Reading a nanobody interface on an Atu4866 domain protein, one mutation at a time

Our target today is an Atu4866 domain-containing protein from Actinoplanes, and the sequence I'm using may be just one domain of it. Here is that sequence: MRFHRHVDTTDLDAAGVPVGPWLSADGTVRLDIKTDGTYVGKVLGRKRPARGTYHLEDGVLTLDDDSGLHTPVTVRGDALEMAGHRLGRVAL

The site we care about is built from strands and the loops between them. It has greasy residues, L23, V29, V43, L44 and V90, set among many positive ones: R30, K42, R46, K47, R48, R51, R86 and R89. Small residues, A25 and G27, sit beside an acid, D26.

The binder is a nanobody, a single antibody domain that usually grips its target with three loops, CDR1, CDR2 and CDR3. I number it by simply counting along the chain. Here is the starting binder: EVQLVESGGGLVQPGGSLRLSCAASGRTDGIISLAWFRQAPGQEREFVAGITLRGGTTLYADSVRGRFTNSRDNSKNTLYLQMNSLRAEDTAVYYCAAIYDEYDSDTGYGYLSAYWGQGTLVTVSS

The two are predicted to dock like this:
Amino acid sequence: MRFHRHVDTTDLDAAGVPVGPWLSADGTVRLDIKTDGTYVGKVLGRKRPARGTYHLEDGVLTLDDDSGLHTPVTVRGDALEMAGHRLGRVAL
Amino acid sequence: EVQLVESGGGLVQPGGSLRLSCAASGRTDGIISLAWFRQAPGQEREFVAGITLRGGTTLYADSVRGRFTNSRDNSKNTLYLQMNSLRAEDTAVYYCAAIYDEYDSDTGYGYLSAYWGQGTLVTVSS
Repeated sequence: MRFHRHVDTTDLDAAGVPVGPWLSADGTVRLDIKTDGTYVGKVLGRKRPARGTYHLEDGVLTLDDDSGLHTPVTVRGDALEMAGHRLGRVAL
Repeated sequence: EVQLVESGGGLVQPGGSLRLSCAASGRTDGIISLAWFRQAPGQEREFVAGITLRGGTTLYADSVRGRFTNSRDNSKNTLYLQMNSLRAEDTAVYYCAAIYDEYDSDTGYGYLSAYWGQGTLVTVSS
């Protein structure tokens, strides 16, 4: 097959999961979606991060917090929408 | 302790330009991003522009996109905000913020914290 260079830090994985680091427009919410099926979320002013797993079902990504809360995430082009925040992909 | 010193505020006509500076000194080794916020009289403090220190990703509030440019000078540890095409609605006290990802040994987790400068006044008036 043709030589092909696709790997960079902004690619979605093969299942359409938006892996990588994301940051809200005001810099106060950070979301790391990891390839191992876990995530970490941090909010400015809160000392305990949100942590858990995620799943994709019927095209809907859901963050499953270790506390039992479930947060839907909408992928809109190069942005995510989650809990009233619009997040853009960043390089870290 | 980090110290943040803003400068460059002043009085300018609509359509004019200003360049704000924020000099960071002291404990700078934990900063993950530098940002500008502003607060107009009777309003809540709002985000203006930010830059991540690793990767250099810039973020802008929609109200300033295309008019303001955030940049930094690593050799002087200084954040700049170039403000062009200024409007009366840009009148505010502008604050520099350093955002840290700090470790809390009691919980074993990282968390975000912010340290603020004292602010510099920008007035846009005919």

In its modelled complex, CDR3 does most of the work. The binder's D101 forms salt bridges with the target's R30 and K42, Y109 lies against R48, P49 and R51, Y111 covers K47, and L112 nestles against K42, V43 and L44. CDR2 adds T57 on V90 and L59 on L23, while F47, from the framework, rests on A25 and D26.

Every structure and every change in binding I describe comes out of a computer model; nobody has measured any of it. Each variant is compared with the current lead, and replaces it only if it is predicted to do better.

After L to V at position 112 and S to A at position 113, the binder is predicted to bind far more loosely, so the start remains the current lead. Both positions are in CDR3. L112 packs against K42, V43 and L44 and shares a backbone hydrogen bond with G45; S113 only grazes L44. The model can't place the variant reliably, so its new contacts are unknown. Valine is smaller than leucine, which may leave the greasy contact underfilled, but the two mutations aren't separated.

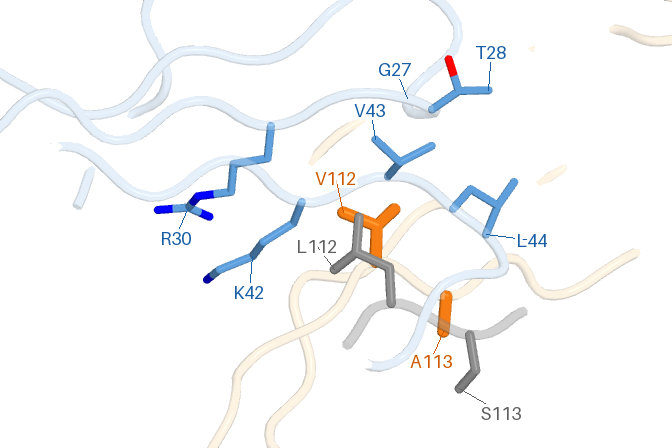
The mutations L112V and S113A, with the old side chains in gray, the new ones in orange and target residues including K42, V43 and L44 in blue. The close-ups each come from a single predicted structure, whose polar contacts are dashed; only those that persist from model to model count as bonds in the text.

In our computational screen, T to N at position 57 together with D to Q at position 101 is predicted to weaken binding, and the lead stands. T57, in CDR2, touches V90. D101, in CDR3, carries the salt bridges to R30 and K42. Glutamine is neutral, so it can't replace those charge pairs, and that plausibly hurts. The variant has no dependable pose, though, and N57 may contribute too.

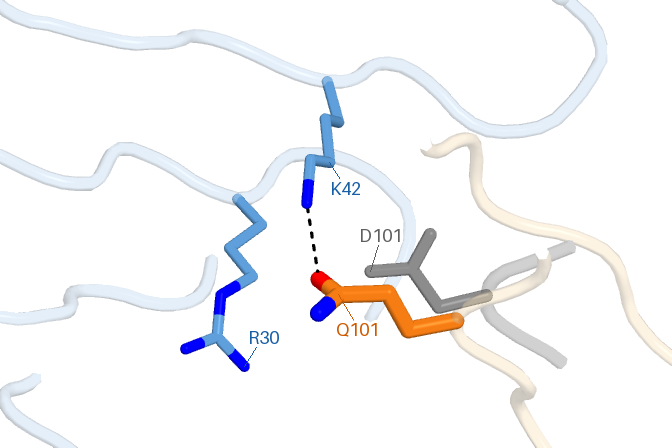
The D101Q mutation beside the target's R30 and K42.

Variant Y to Q at position 111 with L to F at position 112 is annotated as strongly affinity-lowering, again a prediction, and it is set aside. In the lead, Y111 covers K47 and L112 packs on K42, V43 and L44, with its backbone bonded to G45. The model settles on no trustworthy arrangement for the new pair. Glutamine lacks tyrosine's aromatic ring and phenylalanine is bulkier than leucine, so either change could be to blame.

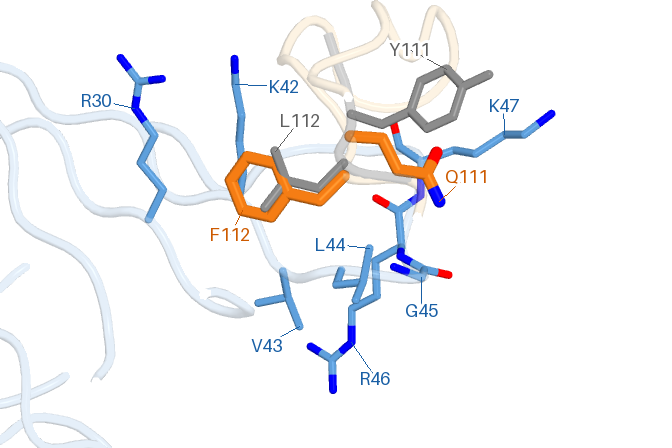
The L112F and Y111Q mutations, with the variant laid onto the earlier design's pose, near target residues including K42, L44 and K47.

After R to V at position 54 and L to Y at position 112, the binder is expected to bind much more loosely, and the lead is unchanged. R54, in CDR2, makes only slight contact with A91 and L92, whereas L112 sits in the main CDR3 contact. Tyrosine brings both bulk and a polar hydroxyl to a spot where leucine meets V43 and L44, which may suit it poorly. With no reliable pose, that stays a guess.

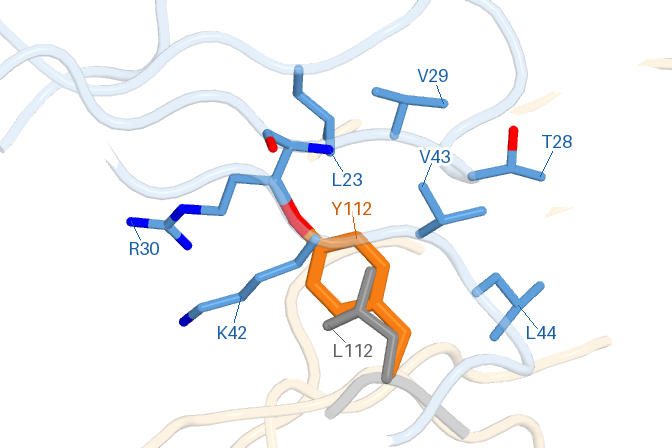
The L112Y mutation near target residues including V29, K42, V43 and L44.

In our computational screen, G to A at position 110 with L to W at position 112 is predicted to weaken binding greatly, so we keep the lead. G110 brushes K42, K47 and P49; its neighbor L112 has the fuller contact with K42, V43 and L44. Tryptophan is far larger than leucine and may not fit there. The extra methyl at 110 could matter as well, and the variant's pose is too uncertain to tell us.

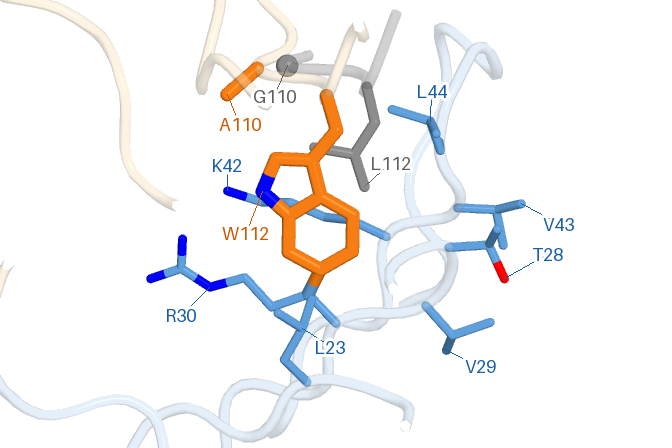
The L112W and G110A mutations near target residues including R30, K42, V43 and L44.

Variant T to W at position 57 with L to Q at position 59 is annotated as affinity-enhancing, a predicted gain, and it becomes the current lead. Both mutations are in CDR2. T57 touches only V90, while W57 spreads over S24, A25, R86, L87 and G88. L59 rests on L23, and Q59 moves to A25. Tryptophan's large aromatic surface is a likely source of the gain, but the pair is tested together, so Q59 may share the credit.

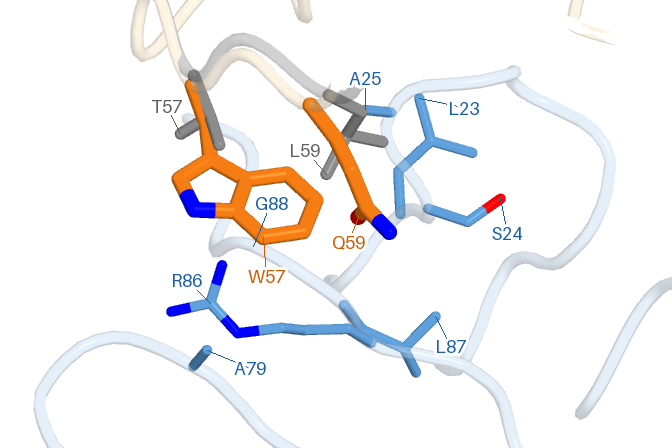
The T57W and L59Q mutations, with the old binder laid onto the new pose, near target residues including A25, R86, L87 and G88.

After I to T at position 99, the binder is predicted to bind tighter, and this mutation is carried forward too. Position 99 is in CDR3. I99 packs on G27; T99 keeps that contact and its side chain adds a hydrogen bond to G27's backbone. Elsewhere, the binder's S33 gives up a side-chain hydrogen bond to the backbone of A25. This is a single mutation, so the predicted gain belongs to it, and the polar hydroxyl is the natural explanation.

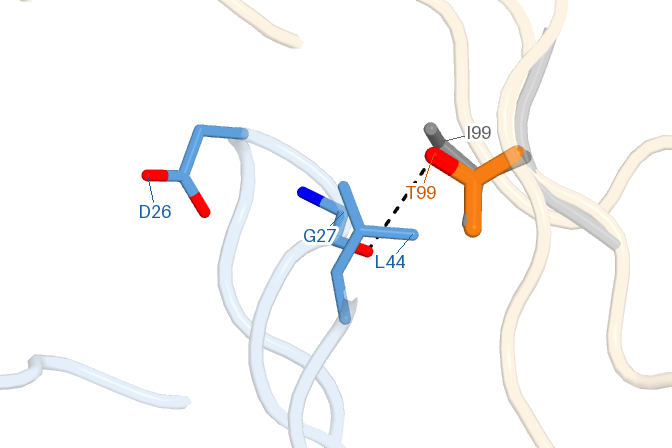
The I99T mutation near the target's D26, G27 and L44.

In our computational screen, S to A at position 33 with W to L at position 57 is predicted to leave binding about unchanged, so neither mutation is kept. At position 33, in CDR1, the light touches on L23, A25 and G27 remain, but the one on D26 goes. L57 holds A25, L87 and G88 while dropping S24, A79 and R86. The binder's I51 gains a backbone hydrogen bond with A25, and F47 loses its packing there. Leucine is smaller but still greasy, which may be why much of the contact survives.

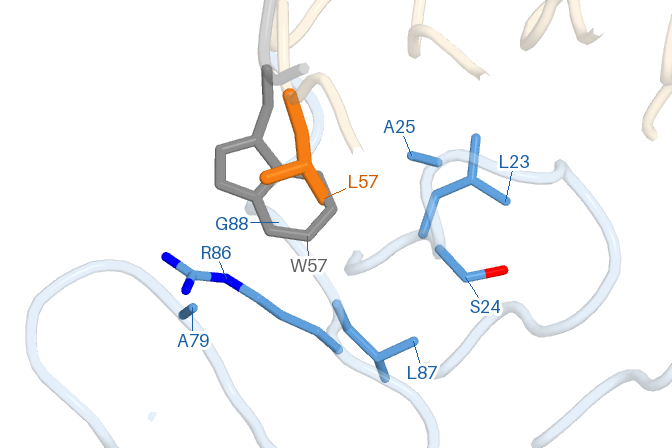
The W57L mutation near target residues including A25, A79, R86 and L87.

Variant A to I at position 35 with L to F at position 112 is annotated as strongly affinity-lowering, by prediction, and the lead holds. A35, in CDR1, packs on D26. L112 now reaches T28, V29 and R30 as well as K42, V43 and L44. Both replacements are larger, so crowding is a reasonable suspicion at either site. The model offers no firm pose to settle it.

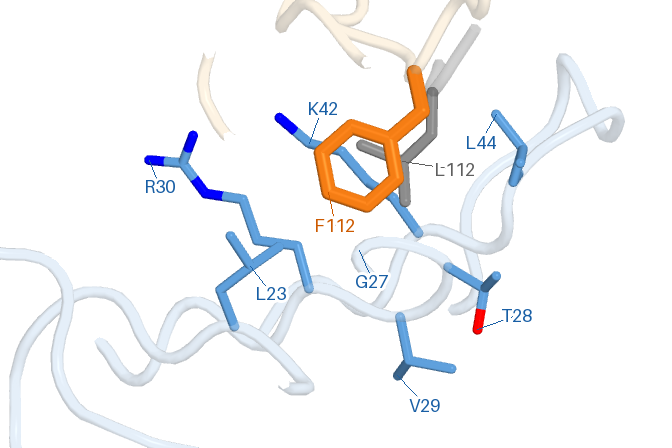
The L112F mutation near target residues including V29, R30, K42 and L44.

After A to Y at position 35 and L to Y at position 112, the binder is predicted to bind far more loosely, so we stay with the lead. The same two contacts are at stake: A35 on D26, and L112 across the stretch from T28 to R30 and from K42 to L44. Two small or medium side chains become two large aromatic ones, and the added bulk may not be accommodated. Where they would settle is unclear.

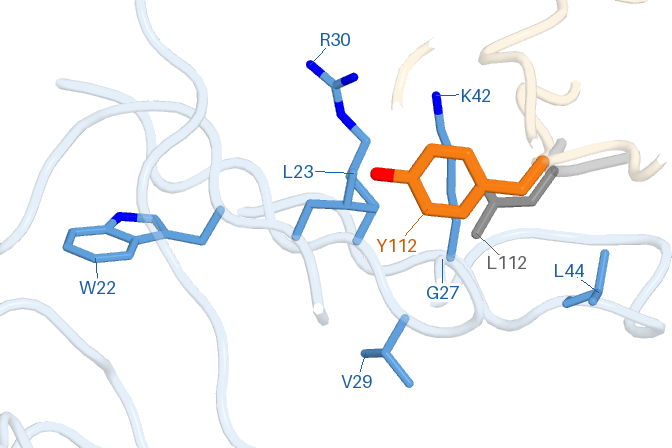
The L112Y mutation, with the variant laid onto the earlier design's pose, near target residues including V29, R30, K42 and L44.

In our computational screen, L to K at position 34 with L to W at position 112 is predicted to weaken binding greatly, and the lead is retained. L34, in CDR1, barely meets A25, while L112 keeps its broad contact from T28 through L44. A lysine puts a positive charge into a binder facing an already positive surface, and tryptophan adds bulk at 112. Either could cost affinity in the model; without a credible pose, we can't apportion it.

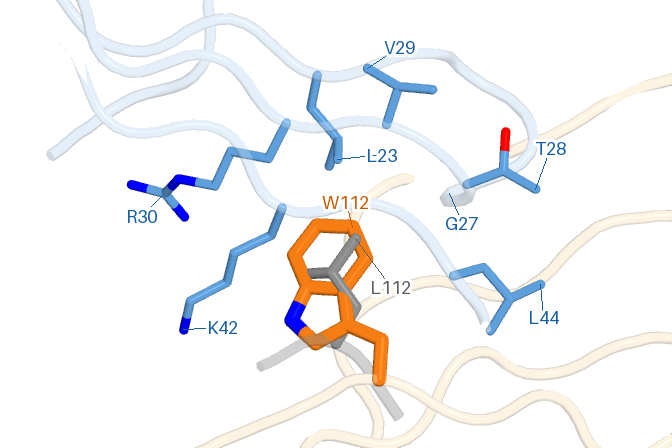
The L112W mutation near target residues including L23, V29, K42 and L44.

Variant S to A at position 33 with G to P at position 55 is annotated as affinity-enhancing, again predicted, and both mutations join the lead. A33 still lightly touches L23, A25 and G27. In CDR2, G55 only skims R89 and A91, whereas P55 packs on V90. Backbone hydrogen bonds appear from I51 to A25 and from R54 to A91, though F47 loses A25 and R54 its packing on A91. The binder's D101 also no longer crowds the target's like-charged D32. Proline's greasy contact with valine may help, but the predicted gain belongs to the pair.

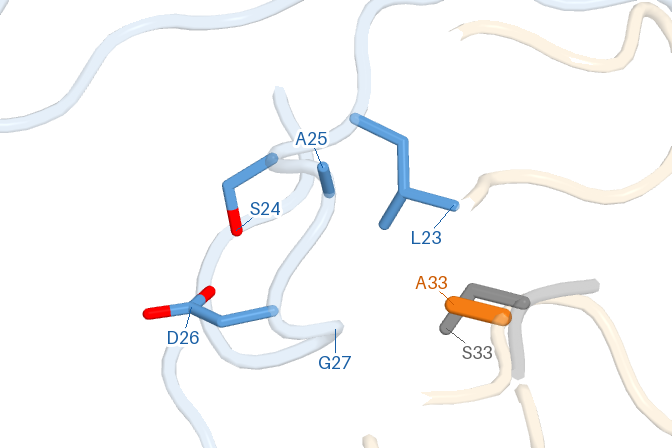
The S33A mutation near target residues including L23, A25, D26 and G27.

After D to E at position 101 and L to F at position 112, the binder is expected to bind much more loosely, so the lead is unchanged. Here the model does give a readable pose. E101 keeps the salt bridge to K42 but loses R30. F112 keeps R30, K42 and L44, picks up L23 and a backbone hydrogen bond with G45, and drops T28, V29 and V43. A35 also leaves D26, while D104 gains K47. The lost charge pair is one plausible cost, and the poorer fit of F112 another.

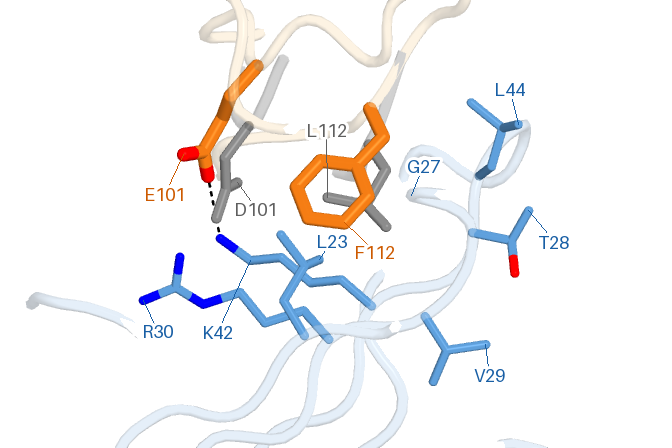
The L112F and D101E mutations near target residues including V29, R30, K42 and L44.

In our computational screen, G to I at position 50 with Q to M at position 59 is predicted to weaken binding greatly, and both are dropped. In CDR2, G50 barely touches A25, and I50 packs on it. Q59 packs on A25 and hydrogen-bonds to R86; M59 keeps A25 and adds M1 and F3, but has no such hydrogen bond. W57 gains one to R89's backbone, F47 regains A25, and contacts from A35, I51 and T52 to D26, A25 and L23 vanish. Losing polar pairing with R86 may hurt, but the contacts alone don't explain so large a drop.

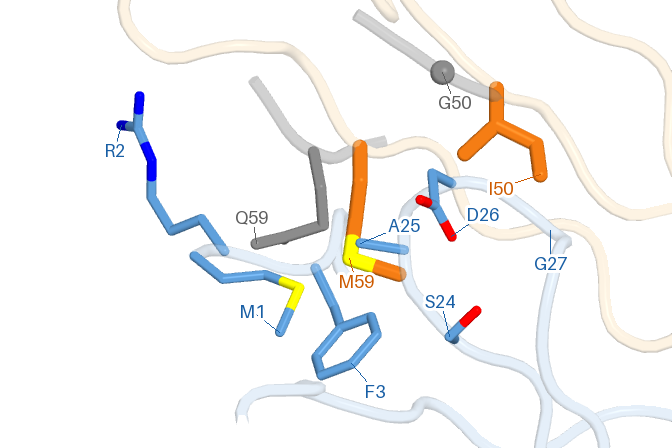
The Q59M and G50I mutations near target residues including M1, F3 and A25.

Variant S to D at position 113 is annotated as affinity-preserving, so the predicted change is negligible and the lead stays. Both serine and aspartate only graze L44, and R54 regains packing on A91. The new negative charge finds no salt bridge, which fits the flat result.

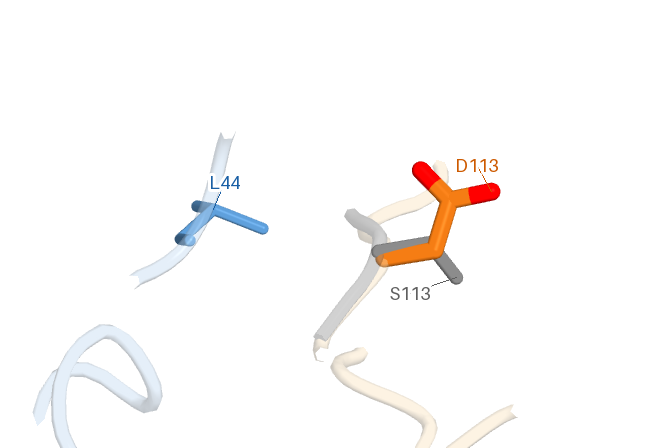
The S113D mutation beside the target's L44.

After I to F at position 32 and G to E at position 110, the binder is predicted to bind far more loosely, and the lead remains. F32, in CDR1, keeps I32's contact with L23 and adds R30. E110 makes a salt bridge with K42, but D101 loses its own to R30, and Y109 loses R51. So an extra acid doesn't guarantee a gain; here it may disturb charge pairs already in place, though F32 could also be responsible.

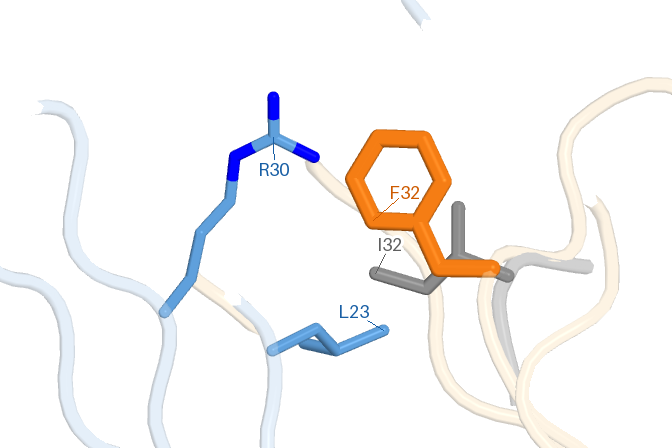
The I32F mutation near the target's L23 and R30.

In our computational screen, Y to W at position 109 is predicted to leave binding about unchanged, so tyrosine stays. Y109, in CDR3, packs on R48, P49 and R51; W109 keeps P49 and R51 but loses R48. One large aromatic replaces another, which probably explains the small effect.

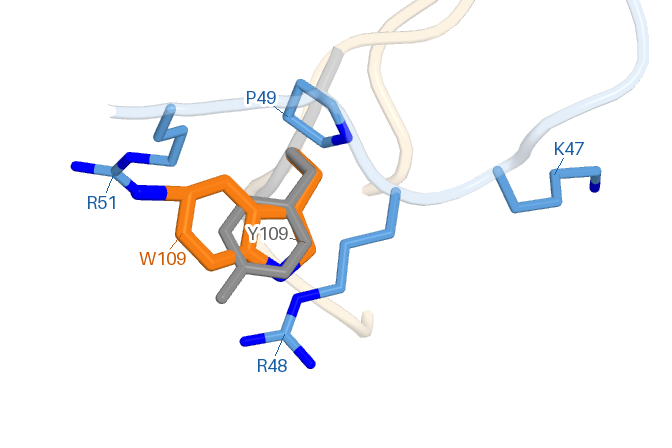
The Y109W mutation near the target's K47, R48, P49 and R51.

That leaves the lead from S33A and G55P as the overall best, carrying T57W, L59Q and I99T as well. It is predicted to bind far better than the start, with a confidently modelled interface. Its sequence is: EVQLVESGGGLVQPGGSLRLSCAASGRTDGIIALAWFRQAPGQEREFVAGITLRPGWTQYADSVRGRFTNSRDNSKNTLYLQMNSLRAEDTAVYYCAATYDEYDSDTGYGYLSAYWGQGTLVTVSS

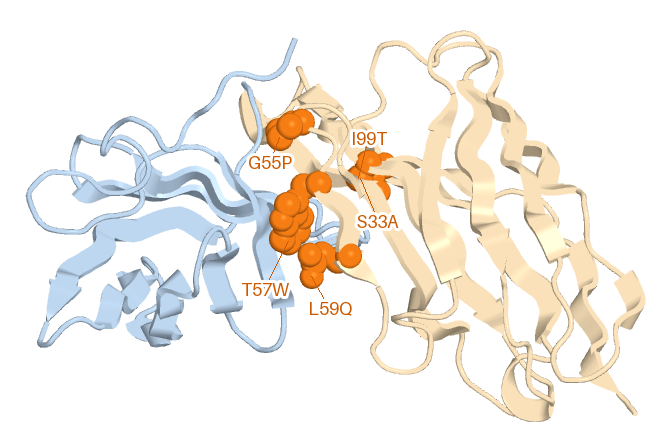
The whole final complex, with the target in pale blue, the binder in pale orange and the side chains that differ from the start as orange spheres.

So what does this target want from a binder? The predictions favor an acid at position 101, facing R30 and K42. Neutral glutamine and longer glutamate both appear in variants predicted to be weaker, though each has a partner mutation, so aspartate's advantage is likely rather than proven. At 112 they favor leucine, against the greasy and basic stretch from T28 to L44. Valine, phenylalanine, tyrosine and tryptophan all come with large predicted losses, but never alone, so I would avoid changing it while admitting that doubt.

At 57, a large greasy side chain over A25, L87 and G88 looks useful. Tryptophan arrives with a predicted gain, and leucine, paired with S33A, roughly holds it. At 59, glutamine can pair with R86, and methionine appears only in a variant predicted to be much weaker. At 99, a small side chain that can hydrogen-bond to G27's backbone has the cleanest support, because threonine is tested alone. Alanine at 33 and proline at 55 are favored as a pair.

At position 109 the predictions favor a large aromatic on P49 and R51, and tyrosine or tryptophan will do. Position 113 appears to tolerate serine or aspartate, so it is a poor place to look for affinity gains in the model. And be wary of adding bulk at 35 or another acid at 110: both appear only in variants with large predicted losses, even if their partners may share the blame.